The target is a peptidase from Pseudoalteromonas.

Target sequence: MINDVMKVSWLLLSIWLVANANAASASARLYEDMSILTSQEHQGREAGNPTPNLTAQFLYERFQNLGIEVNYQSFEFKIGFFSKKLGHNVIATLPCTVDQCGKKLIITAHYDHLGGQGNSFYAGANDNATGTAALLAIAEALKEQTRFGDVIFLATDAEEKGLYGAKHYVSKADTKSYALNINLDMLAINNKNTLYALHDKRAKKFIKQFKQQDKSFKVFSTSSQFRLHKKLNDNRINWHKASDHYAFSLKKIPYIYLGMGIDDKHHTKKDTLDNMNFEKYQSVVESISDFIVSLAQVPLESTN

Starting minibinder sequence: GVEDMNVEQLKILIAKLEAAIVKAEKDYAEAKAADPQPSYRDLKDMKNRIDYMNVSLQDLYALKASKE

The predicted pose of the binder on its target:
Amino acid sequence: MINDVMKVSWLLLSIWLVANANAASASARLYEDMSILTSQEHQGREAGNPTPNLTAQFLYERFQNLGIEVNYQSFEFKIGFFSKKLGHNVIATLPCTVDQCGKKLIITAHYDHLGGQGNSFYAGANDNATGTAALLAIAEALKEQTRFGDVIFLATDAEEKGLYGAKHYVSKADTKSYALNINLDMLAINNKNTLYALHDKRAKKFIKQFKQQDKSFKVFSTSSQFRLHKKLNDNRINWHKASDHYAFSLKKIPYIYLGMGIDDKHHTKKDTLDNMNFEKYQSVVESISDFIVSLAQVPLESTN
Amino acid sequence: GVEDMNVEQLKILIAKLEAAIVKAEKDYAEAKAADPQPSYRDLKDMKNRIDYMNVSLQDLYALKASKE
């Protein structure tokens, strides 16, 4: 009896130690990805390079090292009457693991930002390295899970130039095969400790489960931009059109936008990793990851 | 189209675009200084429009030079 209790106690301690080591390793990877994305080497990730830029290459290699199918999607965007630049989306796909698959789930985050020169660059930690690094963390959490539909991780280019990456992706997609877009943009915890979930009416049933999860932060969800403006005490932003989820909305794909809102560091050189509460950001990523895992474990259908 | 314009037509279009850029930059500076300030998206759209016009102006200079 004592030997059996001691064996069970050692087994439980070993499970606890492995779980804590895995959590610390996942935290270190998220921090390392954030550090790389916001580094001087990445120069503020401005769109418009003729080949896949250093950031697109980093994302491609990270998905590839996770054992996840990944491709570049190059596209042109106009910057003048006759002048064009190239953008590069990174598309990672986790296929359905069952015989009868539901519709696709697509998770988006833009990786481009405002650029810069040398030591004088826009690091874009909150906008939007936070969403971009979350794609990698979520993909890692999901890759060994049962999936009842394809889950696509789309890191978009040229969002800051006019949503060009997302618009190009959707223009090539069989849009009727998609159940839901979840767009991640600006996930750093704000002074209100509140994640804002703007969704269309068809996505309401998916957000209910997320709101019921136990979290260290508040969730405010609405399908009404008027209610969001009232909650933020600021009516200057059309949040429906503010980010890549708009490209999906134009093609009748239901969406959930997840973000912390605009703060006083937005589009400034103070938007840096050092100015973030990383531990709270990590908690947000873990909660979103759990939500997306739960969505992938049932077949998604049209929400019309 | 614009590509088919002769040098004299291009001179007129260039002058109009130069004047439009001056006005747009003035409007942008006034918007940034306003209280209350216009929305973030409105200011960004104004900046993106100015950038588009400046690149287009360089395109027109190059086109005009190619016909001389």

All structures and binding outcomes here come from computed models of the complex rather than from measurement.

Q: The binder's Leu60, in helix 2, rests against the target's Phe81. Would L60N be worth keeping?

A: No, predicted binding declines, and the starting design remains the incumbent. The mutant cannot be placed reliably on the target. Polar asparagine is probably a poorer partner for an aromatic ring.

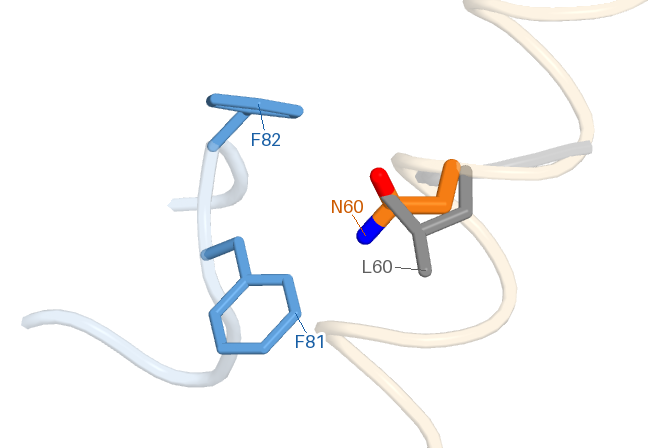
L60N laid onto the incumbent's pose, with the old side chain gray, the new one orange, and target Phe81 and Phe82 blue. Throughout, dashed lines are the polar contacts of just the one model drawn; only those that persist from model to model count as bonds in the text.

Q: In helix 2, Asn48 grazes target Glu160 and Lys161, while Tyr52 lies over target Ile79, Gly80 and Phe81. Is N48E with Y52I a help, a hindrance or neither?

A: A large predicted hindrance, with no dependable binding arrangement. Losing the broad ring and putting an acid near Glu160 could both contribute.

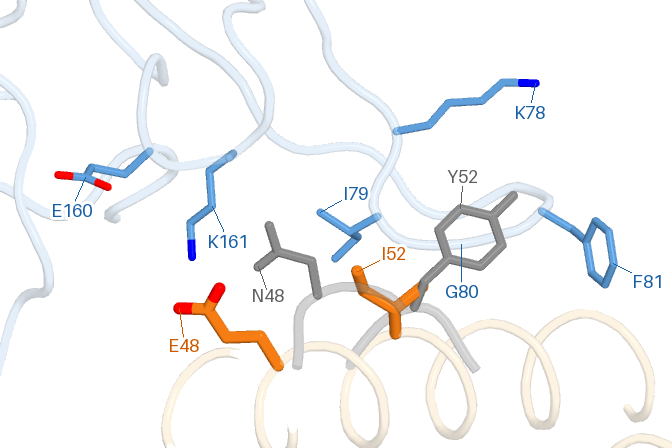
N48E and Y52I, with target Lys78 through Phe81, Glu160 and Lys161.

Q: Val2, in the binder's opening loop, touches target Phe82, and Tyr52 covers target Ile79 through Phe81. What happens to binding with V2Y and Y52V?

A: It likely falls sharply, and the modelled complex is uncertain. Valine may be too small to replace the ring at position 52, though V2Y could share the blame.

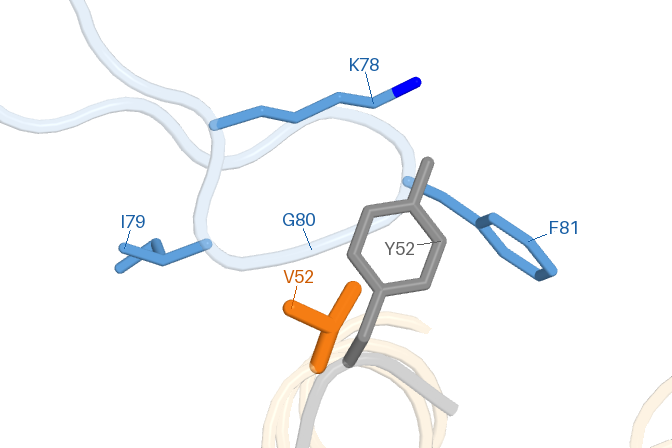
Y52V, with target Lys78, Ile79, Gly80 and Phe81.

Q: The binder's loop residue Glu3 contacts target Phe82, and Arg41 in helix 2 hydrogen-bonds to the backbone of target Ala242. Is E3L with R41W a gain or a loss?

A: Seemingly a wash in the models, so neither mutation is kept. Leu3 still meets Phe82, Trp41 leans on target Lys241 and bonds to its backbone, and binder Lys44 gains a salt bridge to target Glu159. The new contacts may simply offset the lost one.

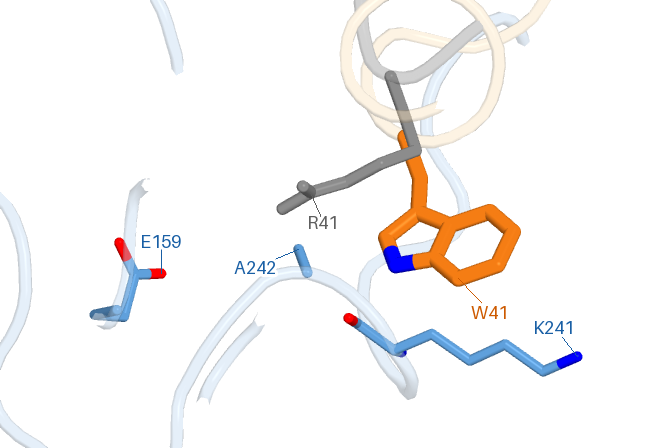
R41W, with target Glu159, Lys241 and Ala242.

Q: In helix 2, Ser56 touches target Phe81 and hydrogen-bonds to its backbone. Asp59 bonds to the target backbone at Phe81, Phe82 and Ser83, bonds to Ser83's side chain, and touches Phe82. If the incumbent acquires S56R and D59E, which way does binding move?

A: Far downward, most likely, with no trustworthy docking. Both replacements are longer, which probably spoils the spacing of those hydrogen bonds.

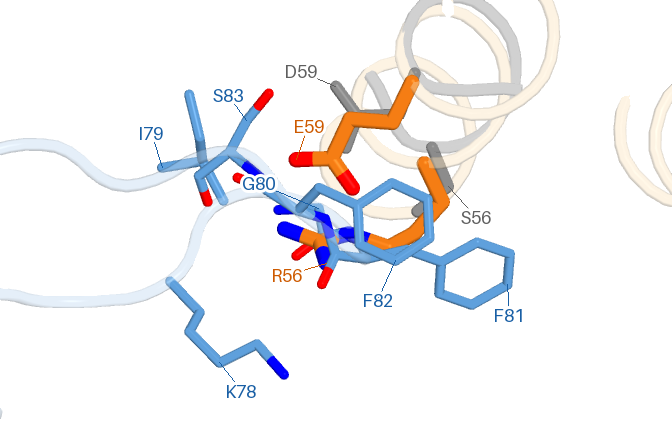
S56R and D59E laid onto the incumbent's pose, with target Lys78 through Ser83.

Q: The binder's Val2 and Glu3 both sit against target Phe82. Would V2A with E3R be worth adopting?

A: Yes, predicted binding improves, and this mutant becomes the incumbent. Both new residues still touch Phe82, and binder Leu60 now reaches it too. The ring may be better enclosed, but neither mutation can be credited alone.

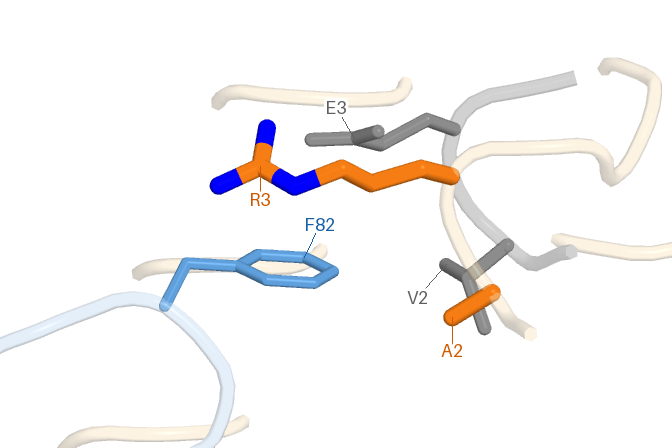
V2A and E3R, with target Phe82.

Q: In this incumbent, Lys44 of helix 2 lies against target His267. What is the verdict on K44R?

A: A predicted help, and it is carried forward. Arg44 keeps the His267 contact, forms salt bridges with target Glu159 and Glu160, and presses against the latter. Binder Gln37 also gains a backbone hydrogen bond to target Arg236. Arginine's broad, positively charged tip plausibly engages the acidic pair better.

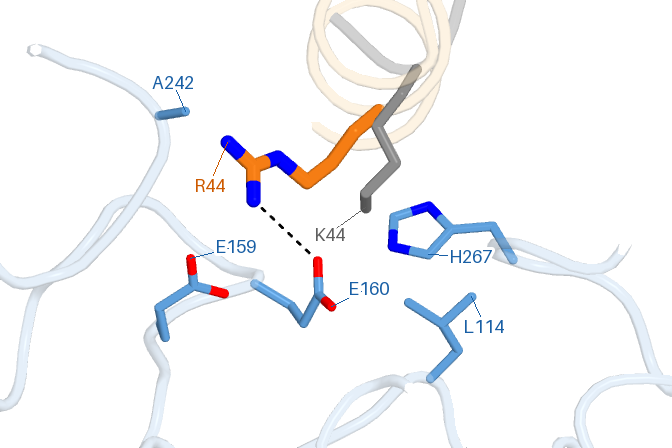
K44R, with target Glu159, Glu160 and His267.

Q: Val55 in helix 2 nestles against target Ile79 and Gly80, and Ser56 bonds to the backbone of target Phe81. What becomes of binding with V55N and S56F?

A: It is expected to drop steeply, and no convincing complex emerges. Phenylalanine adds bulk and removes a hydroxyl, while asparagine makes a nonpolar contact polar. Either could be responsible.

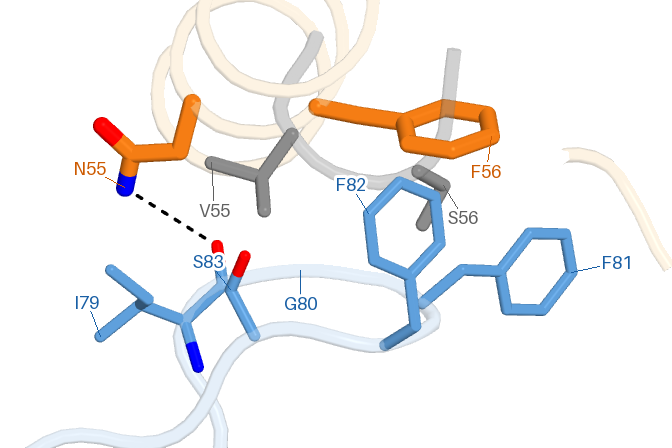
V55N and S56F, with target Ile79 through Ser83.

Q: V55W replaces that same valine beside target Ile79 and Gly80 with a large aromatic residue. Is it a gain or a loss?

A: A large predicted loss. Trp55 keeps Ile79 and reaches target Lys85, but leaves Gly80. A compact side chain seems to fit this loop more closely.

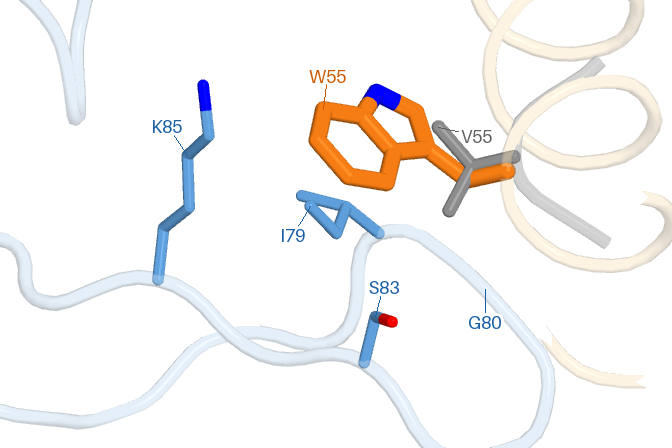
V55W, with target Ile79, Gly80, Ser83 and Lys85.

Q: Ser56 bonds to target Phe81, and Leu63, farther along helix 2, meets target Phe82. Where would S56T with L63R take binding?

A: Sharply downward, most likely, leaving the binder's placement in doubt. Threonine keeps a hydroxyl, but its extra methyl may crowd the loop, and arginine puts charge at a nonpolar contact. Their effects cannot be separated.

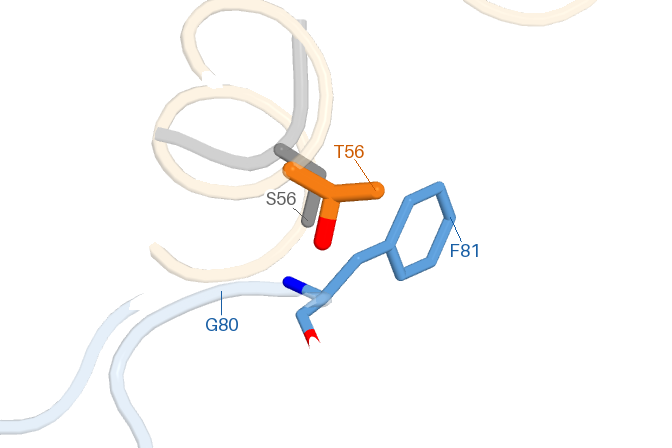
S56T laid onto the incumbent's pose, with target Gly80 and Phe81.

Q: The binder's Arg44 pairs with target Glu159 and Glu160 and touches His267, while its Asn48 hydrogen-bonds to Glu160's backbone. Would R44K with N48Q be worth keeping?

A: No, computed binding declines. Gln48 preserves the backbone bond, but Lys44 forms a salt bridge only with Glu160, and binder Arg41 loses a bond to the backbone of target Lys241. This fits the earlier preference for arginine at position 44, although N48Q may contribute.

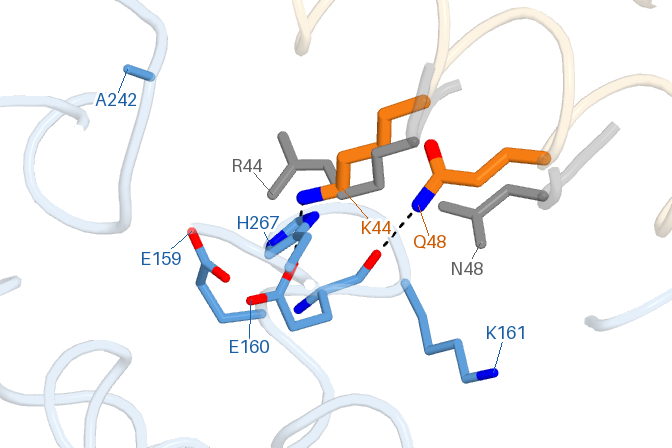
R44K and N48Q, with target Glu159, Glu160, Lys161 and His267.

Q: The binder's Tyr52 now spans target Lys78, Ile79, Gly80 and Phe81. Does Y52I alone help, hinder or do neither?

A: It is predicted to hinder greatly, and the models give no reliable fit. Being hydrophobic is apparently not enough here, and tyrosine's reach and flat face probably matter.

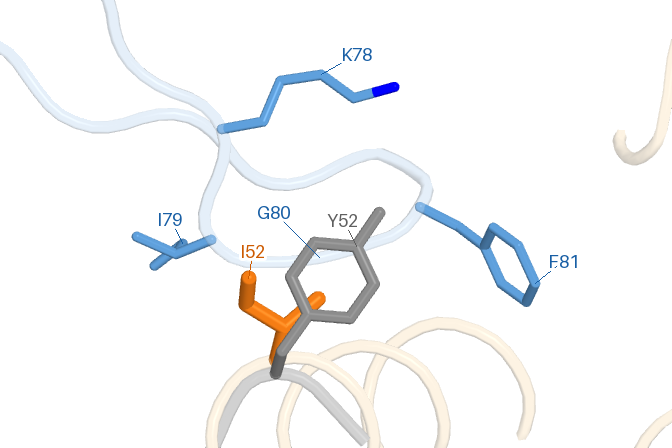
Y52I, with target Lys78 through Phe81.

Q: At the start of helix 2, Tyr40 contacts target Ile237, Ile262, His266 and His267. Binder Arg41 touches target Ala242 and bonds to the backbone of Lys241. What happens with Y40P and R41Y?

A: Predicted binding goes up, and both mutations join the incumbent. Pro40 retains Ile262 and His266, while Tyr41 settles against Ile237, Ala242, Ile262 and His266. Binder Pro38 gains a backbone hydrogen bond to target Arg236. Proline is often comfortable at the start of a helix and may make room for the new ring, so the pair could be working together.

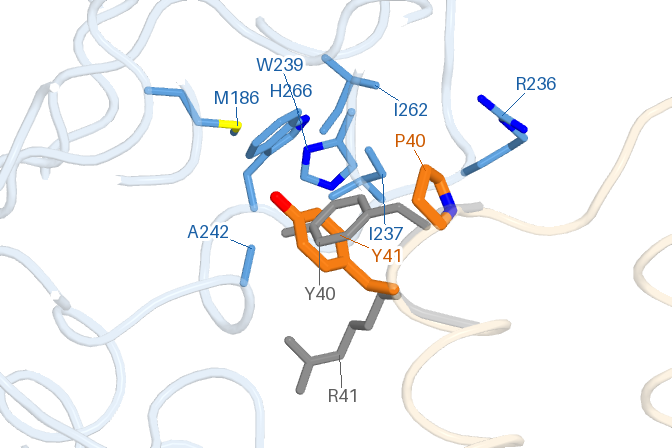
Y40P and R41Y, with target Arg236, Ile237, Ala242, Ile262 and His266.

Q: The binder's loop residue Pro38 makes that backbone bond to target Arg236, and Ser56 holds the backbone of target Phe81. Is P38Q with S56I a gain or a loss?

A: A heavy loss in the prediction, with no credible docking. Isoleucine cannot supply serine's side-chain hydrogen bond, and removing proline may loosen the binder's loop.

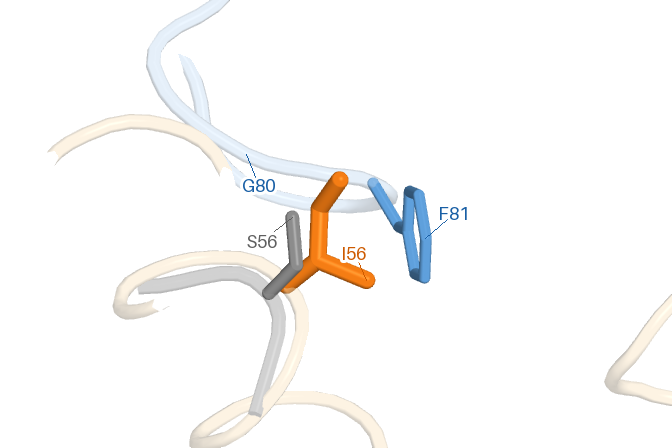
S56I laid onto the incumbent's pose, with target Gly80 and Phe81.

Q: Tyr52 covers target Lys78 through Phe81, and Val55 adjoins target Ile79 and Gly80. If the incumbent takes on Y52T and V55D, which way does binding move?

A: Far downward, the models suggest. Thr52 bonds to Ile79's backbone and binder Asp59 adds contact with target Ser83, but both new residues touch only Ile79. Reduced coverage and a charge beside a nonpolar side chain are plausible causes.

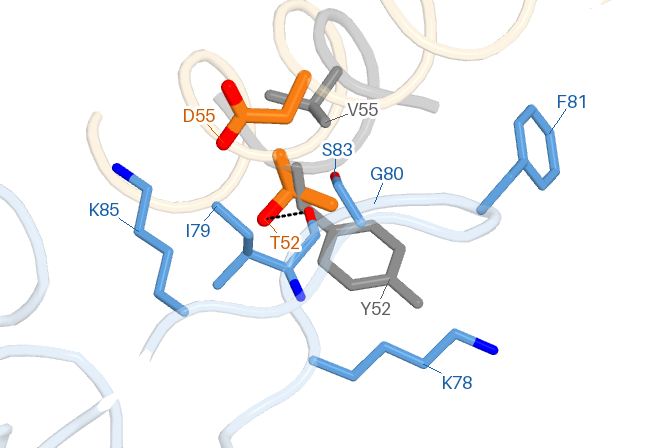
Y52T and V55D, with target Lys78 through Phe81, Ser83 and Lys85.

Q: The binder's Asn48 bonds to the backbone of target Glu160, and its Asp59 grips target Phe81 through Ser83. Would N48L with D59P be worth adopting?

A: No, predicted binding declines severely, and the complex cannot be modelled with confidence. Neither new side chain can make those hydrogen bonds, and proline this far into a helix may distort it.

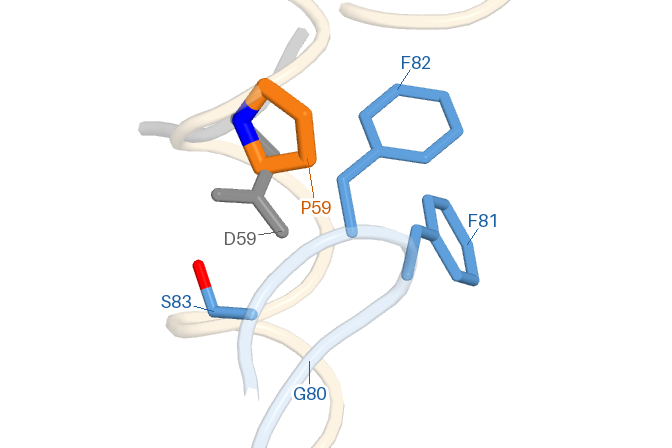
D59P laid onto the incumbent's pose, with target Gly80 through Ser83.

The best design overall carries V2A, E3R, Y40P, R41Y and K44R. It is predicted to bind far better than the start, with a confidently modelled interface.

Final sequence: GARDMNVEQLKILIAKLEAAIVKAEKDYAEAKAADPQPSPYDLRDMKNRIDYMNVSLQDLYALKASKE

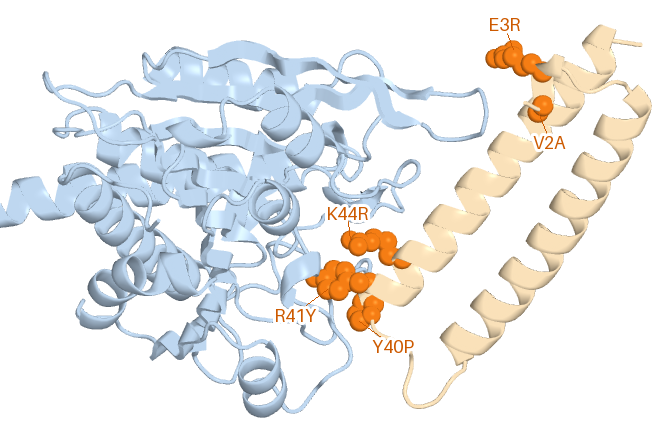
The whole final complex, with the target pale blue, the binder pale orange and the side chains that differ from the start as orange spheres.

The predictions favor a binder whose helix 2 engages two regions of the target. Along target Lys78 through Ser83, they favor a broad aromatic Tyr52, a compact nonpolar Val55, and the short hydrogen-bonding Ser56 and Asp59. Leu60 and Leu63 supply nonpolar contact at the target's Phe81 and Phe82 patch, joined by Arg3, which is favored together with Ala2.

In the other region, they favor a positively charged Arg44 by target Glu160 and His267, with polar Asn48 bonding to Glu160's backbone. The binder's Pro40 and aromatic Tyr41 together cover target Ile237, Ala242, Ile262 and His266.

The models argue against smaller aliphatic residues at binder position 52, great bulk at 55 and a polar residue at 60. Enlarging Ser56, replacing Asp59, making Val55 polar or putting charge at 63 also looks risky, although that evidence comes only from paired mutations.